Designing a minibinder against a halobacterial output domain

How can a small helical protein grip a surface that mixes charged, polar and greasy groups? Covering nonpolar atoms is generally rewarding, but a polar group stripped of its water needs a new partner. The target here, a Halobacterial output domain-containing protein, presents such a mixture across helices, strands and loops.

The target sequence: MVEERLTDGRRIAQFLASEVTGHGDDLDALAVTDADPDVEPSPDGTFAYAIDCGGERVAGVYVQPDRVRIEFERAVDPVAEAASAEGLRVRPKAAEPPRTLVFVEDGAQVKWLLPALRAVAVCSDG

The starting minibinder, 64 residues long: QSFESYSPEIQEYILVAGYFAKRLIRYIKKYGKRKTKKVIEQIRIMIYFLLDFLKDLLKLIAAQ

Computed backbone of the complex, before any changes:
Amino acid sequence: MVEERLTDGRRIAQFLASEVTGHGDDLDALAVTDADPDVEPSPDGTFAYAIDCGGERVAGVYVQPDRVRIEFERAVDPVAEAASAEGLRVRPKAAEPPRTLVFVEDGAQVKWLLPALRAVAVCSDG
Amino acid sequence: QSFESYSPEIQEYILVAGYFAKRLIRYIKKYGKRKTKKVIEQIRIMIYFLLDFLKDLLKLIAAQ
């Protein structure tokens, strides 16, 4: 797969959005919201879009020039475990409530994120 | 021009664009008849992202 060479953060984020909305199955509850179609990457990460589950925001997606940073706001411990198990780079963020940061550094890593996305796709809307 | 003669960057864009389109079609087939605000917005976002992605692909091909 040549997806490993997709390292432009904006394009990785677009590819991730296609997976979130179009994967189907156990991700059906997820949606991309608040998308900025003209986002410009920055070293600190520019907000590109949110991921919602059942109408509640579960993550924010930020674009850097050569990667994407995802800030998960729900299921933070299961997300950290699932993403780490796939080999993704994971960092805790001290916030209220706490957040789990997951980095996606090329296009191939988007699919490695699926277990973490499944962890937040279990929303409490009934 | 054959796929193998494109640069590695263009090859990546072609494969990702195909994957992108497949995901969009899958979503439309499953949810397109619902016509809710959520479904319409997801389709609109996906179409915008795909078209923006294809714009870069076409620029790269033209420059080759």
């Amino acid at each position: 797969m040549v997806e490993e060479r997709l390292t432009d953060g904006r394009r990785i984020a677009q590819f991730l959005a296609s997976e979130v909305t179009g994967h189907g199955d156990d991700l059906d509850a997820l949606a991309v919201t608040d998308a900025d179609p003209d986002v410009e990457p920055s070293p600190d990460g520019t907000f590109a879009y949110a991921i919602d589950c059942g109408g509640e925001r579960v993550a924010g997606v930020y674009v850097q020039p050569d990667r994407v940073r995802i800030e998960f706001e729900r299921a933070v411990d299961p997300v950290a475990e699932a993403a780490s198990a796939e080999g993704l780079r994971v960092r805790p963020k001290a916030a209220e409530p706490p957040r789990t940061l997951v980095f996606v550094e090329d296009g191939a890593q988007v699919k490695w994120l699926l277990p973490a996305l499944r962890a937040v796709a279990v929303c409490s809307d009934g | 021009q054959s796929f193998e003669s494109y640069s590695p960057e263009i090859q990546e864009y072609i494969l990702v664009a195909g994957y992108f389109a497949k995901r969009l079609i899958r979503y439309i087939k499953k949810y397109g008849k619902r016509k809710t605000k959520k479904v319409i917005e997801q389709i609109r976002i996906m179409i915008y992202f795909l078209l923006d992605f294809l714009k870069d692909l076409l620029k790269l091909i033209a420059a080759q």

All structures and binding outcomes here are predictions, with no affinity measurements behind them. Each round makes one mutation in the running best, initially the starting binder.

Problem 1. Asp52, in binder helix 2, forms a salt bridge with target Arg11 and a hydrogen bond with target Gln14. What does Asp52Pro do?

Solution. Predicted affinity is far lower, and no reliable complex emerges. Proline removes the carboxylate and probably distorts the helix too. Asp52 stays.

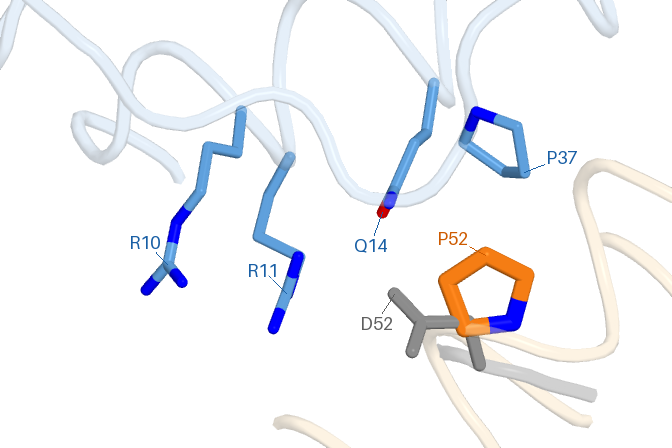
Asp52Pro beside target Arg10, Arg11, Gln14 and Pro37, with the old side chain gray, the new one orange and target residues blue. Each close-up shows one of several predicted models, with close polar atoms joined by dashes; only those that persist from model to model count as bonds in the text.

Problem 2. Phe20, in binder helix 1, rests against target Gln14 and Ser18. How does Phe20Tyr fare?

Solution. It comes out far behind in the prediction, with no dependable placement. The added hydroxyl may be crowded, or buried without a partner.

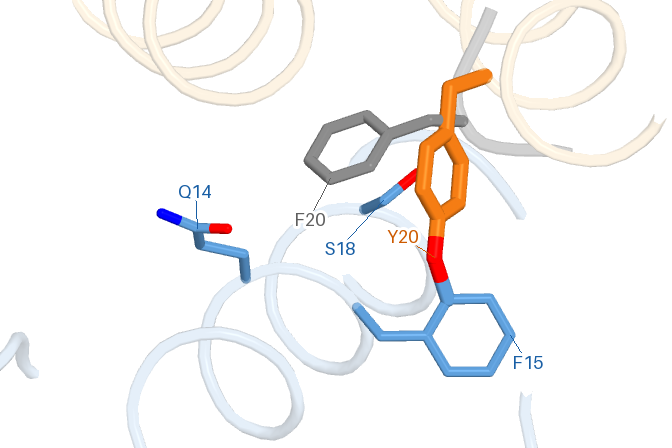
Phe20Tyr with target Gln14, Phe15 and Ser18.

Problem 3. Lys38, in binder helix 2, only grazes target Ala29 and Ala31. Does Lys38Ser matter?

Solution. Predicted binding is reduced, and the docking becomes uncertain. Such faint contacts do not explain this, though serine's weaker preference for helices could contribute.

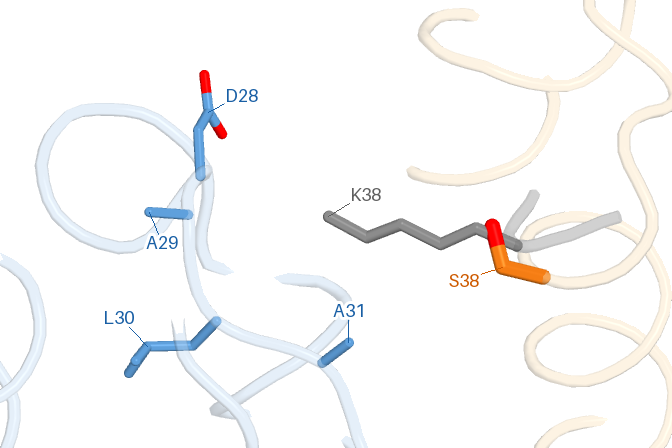
Lys38Ser with target Asp28, Ala29, Leu30 and Ala31.

Problem 4. Phe49, in binder helix 2, lies against target Gln14, Ala17 and Tyr49. What follows from Phe49Met?

Solution. The mutation is computed to be unfavorable, leaving the binding geometry unresolved. A flexible chain probably fills this space less well than a flat ring.

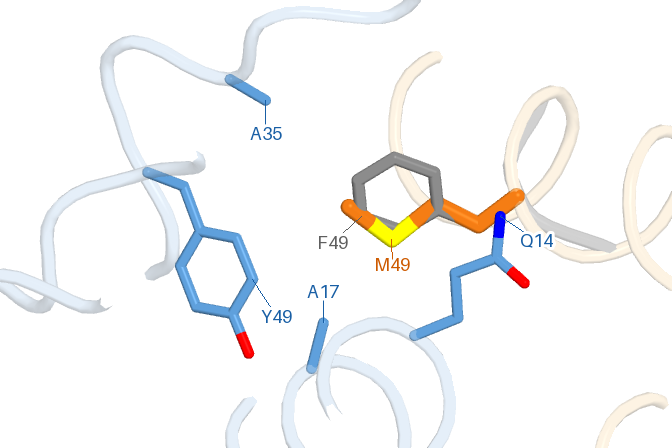
Phe49Met with target Gln14, Ala17, Ala35 and Tyr49.

Problem 5. Glu12, in binder helix 1, touches target Val2, Arg5 and Leu6. What happens when Glu12Lys reverses its charge?

Solution. Predicted affinity is lower, and the binder cannot be placed reliably. Repulsion between lysine and target Arg5 is a plausible cause.

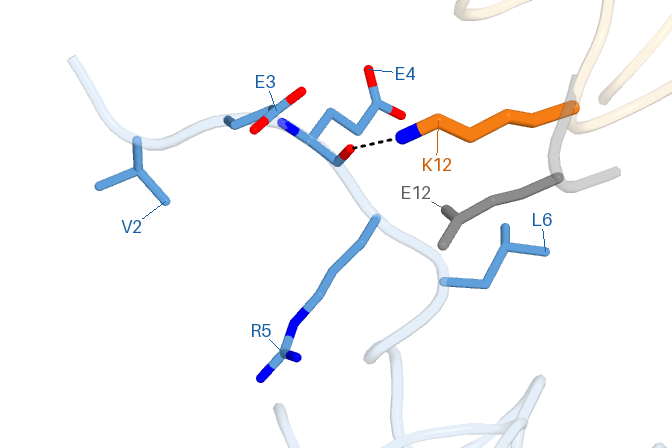
Glu12Lys with target residues Val2 through Leu6.

Problem 6. Asp56, in binder helix 2, leans on target Arg11 and forms a salt bridge with it. How does Asp56Gln compare?

Solution. Predicted binding is improved, giving a new running best. Gln56 still lies against target Arg11, without the salt bridge. The contacts do not explain the gain, but a neutral amide may cost less to shield from water.

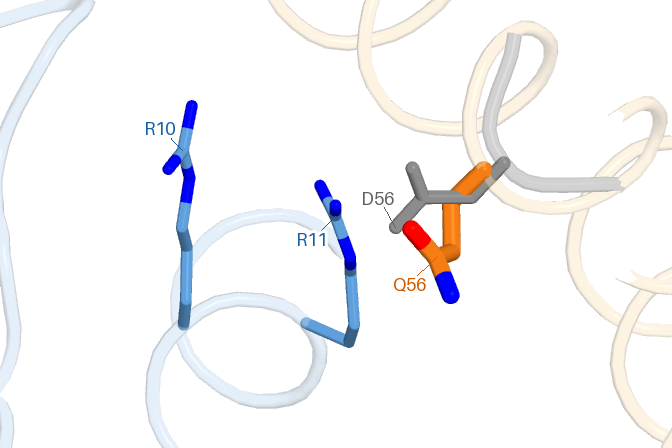
Asp56Gln with target Arg10 and Arg11.

Problem 7. Arg26, in binder helix 1, hydrogen-bonds to the backbone of target His23. What is the effect of Arg26Tyr?

Solution. The variant falls behind in the prediction. Tyrosine settles against target Gly24, and binder Arg23 picks up a hydrogen bond to target His23. These apparently do not make up for the lost backbone bond.

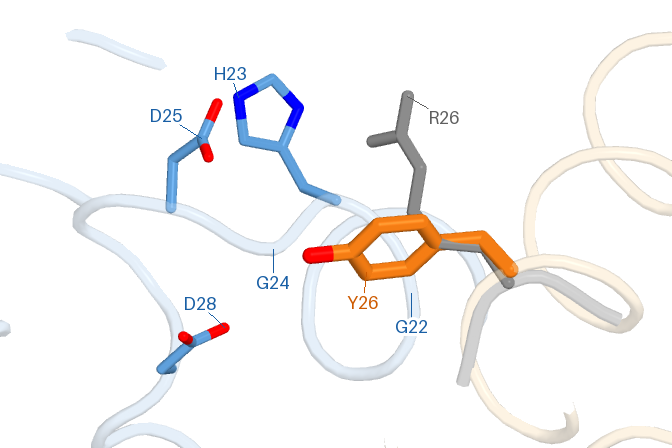
Arg26Tyr with target Gly22, His23, Gly24, Asp25 and Asp28.

Problem 8. Phe53, in binder helix 2, covers target Leu6 and Arg11. What does Phe53His bring?

Solution. Predicted binding is sharply reduced, with no trustworthy arrangement of the chains. The smaller, more polar ring likely makes a poor partner for leucine and the hydrocarbon stem of arginine.

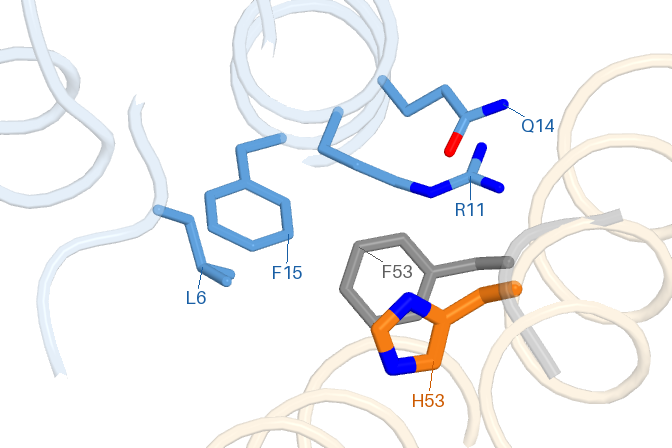
Phe53His with target Leu6, Arg11, Gln14 and Phe15.

Problem 9. Binder Phe20 contacts the target's polar Gln14 and Ser18. Where does Phe20Glu rank?

Solution. It is computed to be strongly unfavorable, and the complex is poorly defined. Despite its polar neighbors, this position seems to need a nonpolar side chain, and burying a charge is costly.

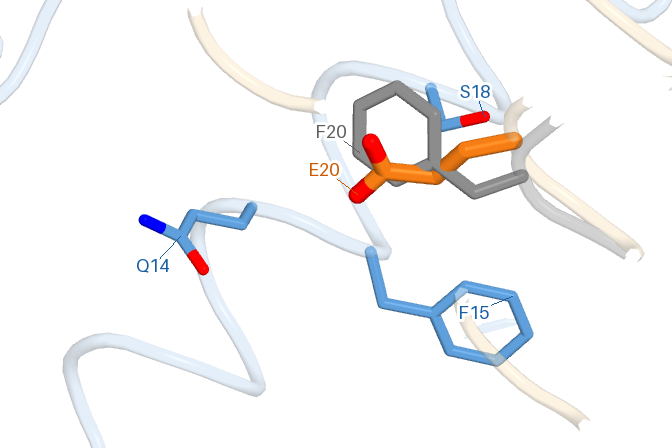
Phe20Glu with target Gln14, Phe15 and Ser18.

Problem 10. Binder Arg26 reaches the backbone of target His23 with a hydrogen bond. How does Arg26Val perform?

Solution. Predicted affinity is lower. Valine merely brushes target Gly22. As with tyrosine, losing the long hydrogen-bond donor is the likely cost, and Arg26 stays.

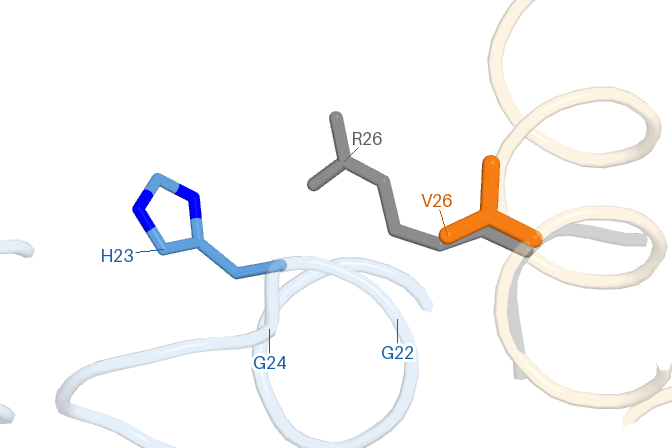
Arg26Val with target Gly22, His23 and Gly24.

Problem 11. Gln42, in binder helix 2, sits against target strand residues Ala31 and Val32 and hydrogen-bonds to the latter's backbone. What comes of Gln42Tyr?

Solution. Predicted binding is greatly reduced, and no convincing fit is found. The bulky ring probably cannot reproduce the amide's bond and may crowd the strand.

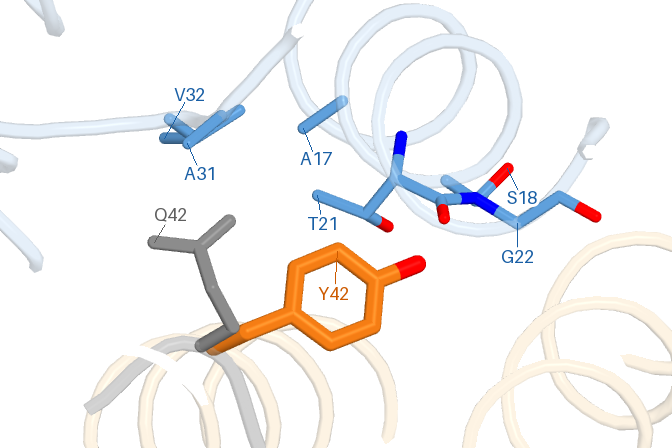
Gln42Tyr laid onto the earlier design's pose, with target Ala17, Ser18, Thr21, Gly22, Ala31 and Val32.

Problem 12. Arg23, in binder helix 1, touches target Ser18, Gly22 and His23, forms a salt bridge with target Glu19 and lies near target Lys111. What does Arg23Asn do?

Solution. It comes out far ahead in the prediction and becomes the running best. Asn23 hydrogen-bonds to target Glu19 and to both the side chain and backbone of target Ser18, while still touching target Gly22. Binder Tyr19 loses its hydrogen bond and packing with target Glu19. The new bonds, with relief from repulsion by target Lys111, probably outweigh the losses.

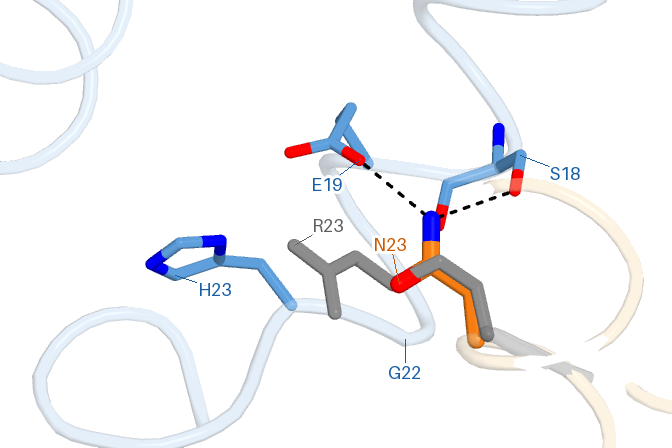
Arg23Asn with target Ser18, Glu19, Gly22 and His23.

Problem 13. Binder Phe49 still meets target Gln14, Ala17 and Tyr49. How does Phe49Leu compare?

Solution. Predicted affinity is much lower. Leucine touches target Gln14 and Pro37 but loses target Ala17 and Tyr49. Together with the methionine result, this suggests that the ring's shape and reach matter beyond simple greasiness.

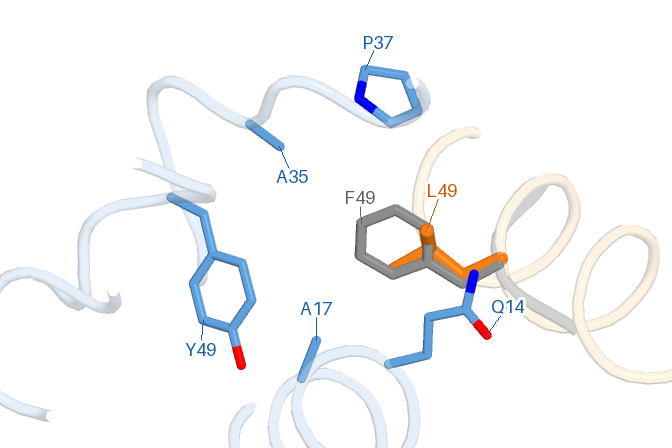
Phe49Leu with target Gln14, Ala17, Ala35, Pro37 and Tyr49.

Problem 14. Val16, in binder helix 1, nestles against target Leu6 and Phe15. What does the extra carbon of Val16Ile do?

Solution. Predicted binding is essentially unchanged, so Val16 stays. Isoleucine keeps contact with target Phe15 but not Leu6. Either branched nonpolar residue appears adequate.

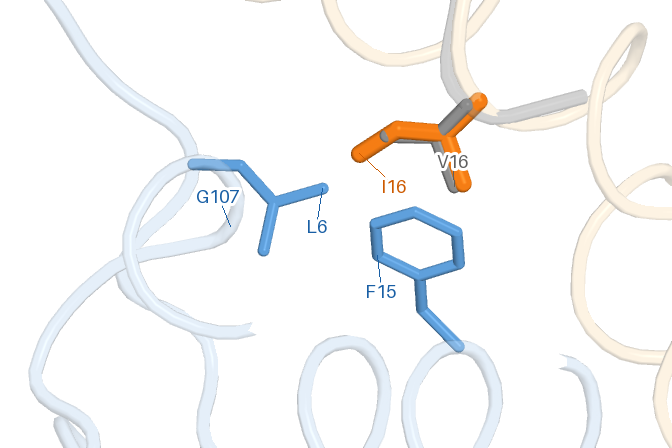
Val16Ile with target Leu6, Phe15 and Gly107.

Problem 15. Binder Phe53 lies across target Leu6 and Arg11. What is the result of Phe53Tyr?

Solution. The two are about level in the prediction, and Phe53 is retained. Tyrosine rests on target Arg11 without the Leu6 contact, suggesting that a large aromatic face against the arginine is what counts.

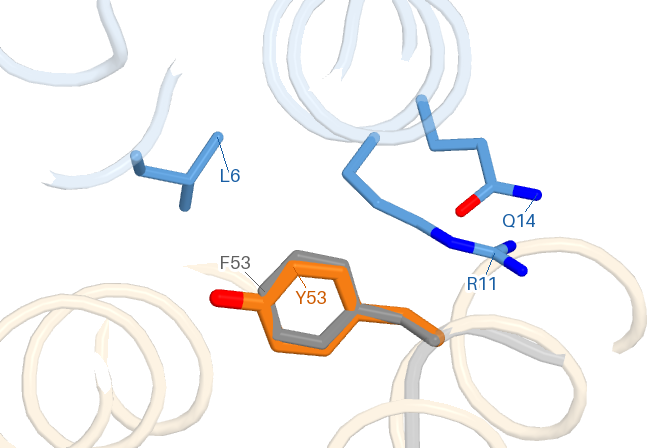
Phe53Tyr with target Leu6, Arg11 and Gln14.

Problem 16. Phe53Gln puts an amide where the binder's ring meets target Leu6 and Arg11. How does it fare?

Solution. The mutation is computed to be highly unfavorable. Gln53 hydrogen-bonds to target Arg11 and Gln14, and contacts shift elsewhere. Binder Glu12 gains a salt bridge to target Arg11, and binder Leu15 and Ile45 gain packing, while binder Tyr13, Val16 and Tyr19 lose target Leu6, Phe15 and Lys111, respectively. Added polar bonds apparently cannot replace the aromatic packing.

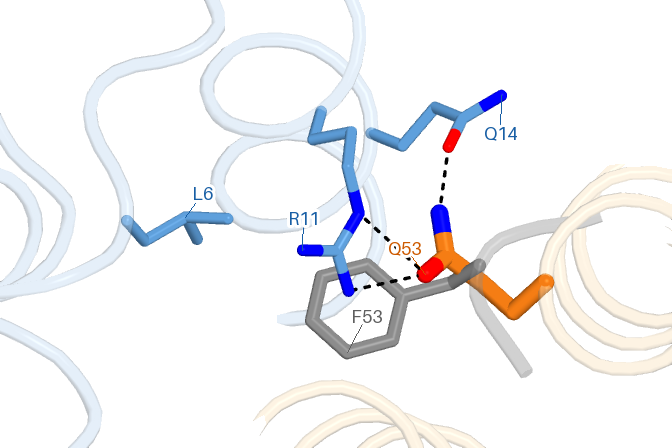
Phe53Gln with target Leu6, Arg11 and Gln14.

Problem 17. In the running best, Phe20 contacts target Gln14, Phe15 and Ser18. What happens with Phe20Met?

Solution. Predicted affinity is higher, and the mutation joins the running best. Methionine touches the same residues, so the contacts alone give no explanation. Unlike tyrosine and glutamate it adds no strongly polar group, and its flexibility may allow a closer fit.

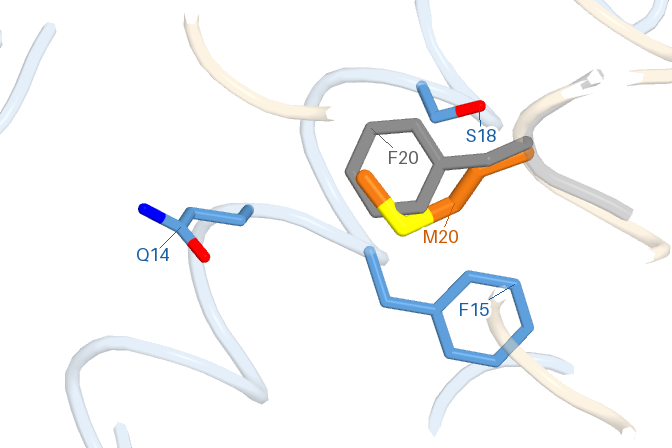
Phe20Met with target Gln14, Phe15 and Ser18.

Problem 18. Binder Gln56 lies against target Arg11. What is the effect of Gln56Arg?

Solution. Predicted affinity is about the same, so Gln56 stays. Arginine keeps the packing despite the like charges, and binder Arg26 gains a hydrogen bond to the backbone of target His23. Charge pairing seems dispensable at position 56.

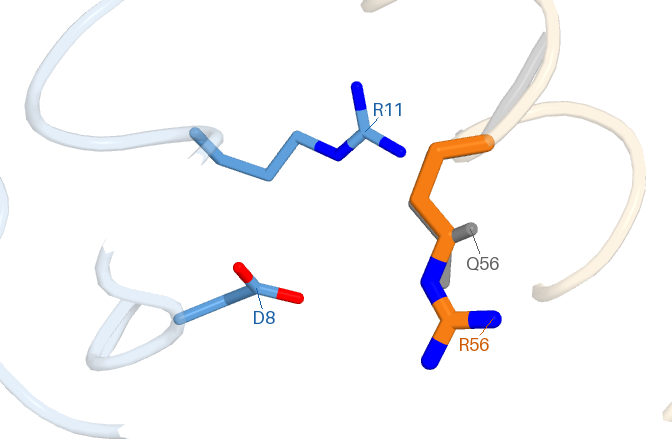
Gln56Arg with target Asp8 and Arg11.

Problem 19. Tyr31, in binder helix 1, hydrogen-bonds to target Asp28. What follows when Tyr31Phe removes its hydroxyl?

Solution. Predicted binding is roughly unchanged, and Tyr31 is kept. Phenylalanine rests against target Asp28, while binder Arg26 gains packing and a backbone hydrogen bond with target His23. The hydroxyl's bond may be worth little, or these gains may offset its loss.

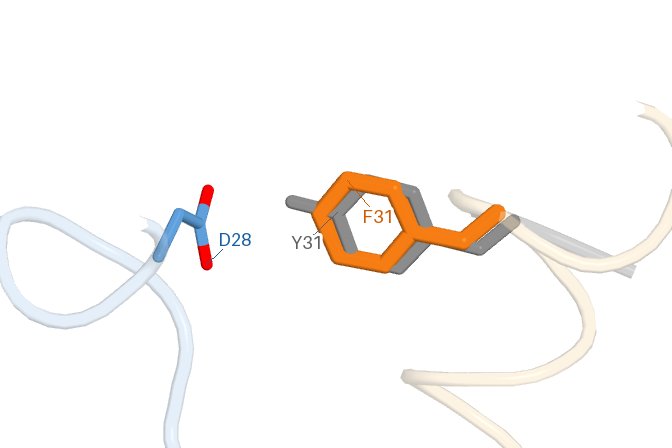
Tyr31Phe with target Asp28.

The best design overall carries Asp56Gln, Arg23Asn and Phe20Met, and its predicted affinity is far higher than that of the start.

Its sequence: QSFESYSPEIQEYILVAGYMAKNLIRYIKKYGKRKTKKVIEQIRIMIYFLLDFLKQLLKLIAAQ

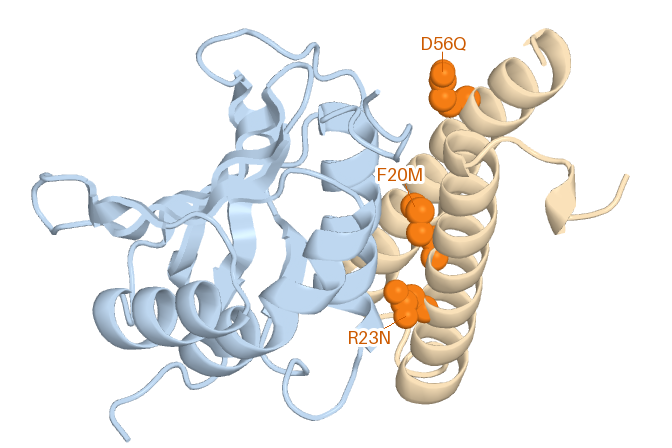
The final complex, with the target pale blue, the binder pale orange and side chains that differ from the start as orange spheres.

The predictions favor a binder whose two helices cover the target's helical stretch from Arg11 to Gly22. On binder helix 1, they favor flexible, nonpolar methionine at 20 and a short amide at 23 that bonds to target Ser18 and Glu19. Glutamate is preferred at 12 and arginine at 26, while 16 accepts valine or isoleucine and 31 tyrosine or phenylalanine.

On binder helix 2, they favor phenylalanine at 49, phenylalanine or tyrosine at 53, glutamine at 42 against the target's strand, and aspartate at 52, which pairs with target Arg10 and Arg11 in the final model. Position 56 does better with glutamine than aspartate, and also tolerates arginine.

The predictions argue against proline at binder position 52, a hydroxyl or acid at 20, nonaromatic replacements at 49, smaller polar residues at 53, a bulky ring at 42, lysine at 12 and serine at 38. Salt bridges deserve judging one by one, since predicted binding improves at both 23 and 56 with mutations that give one up.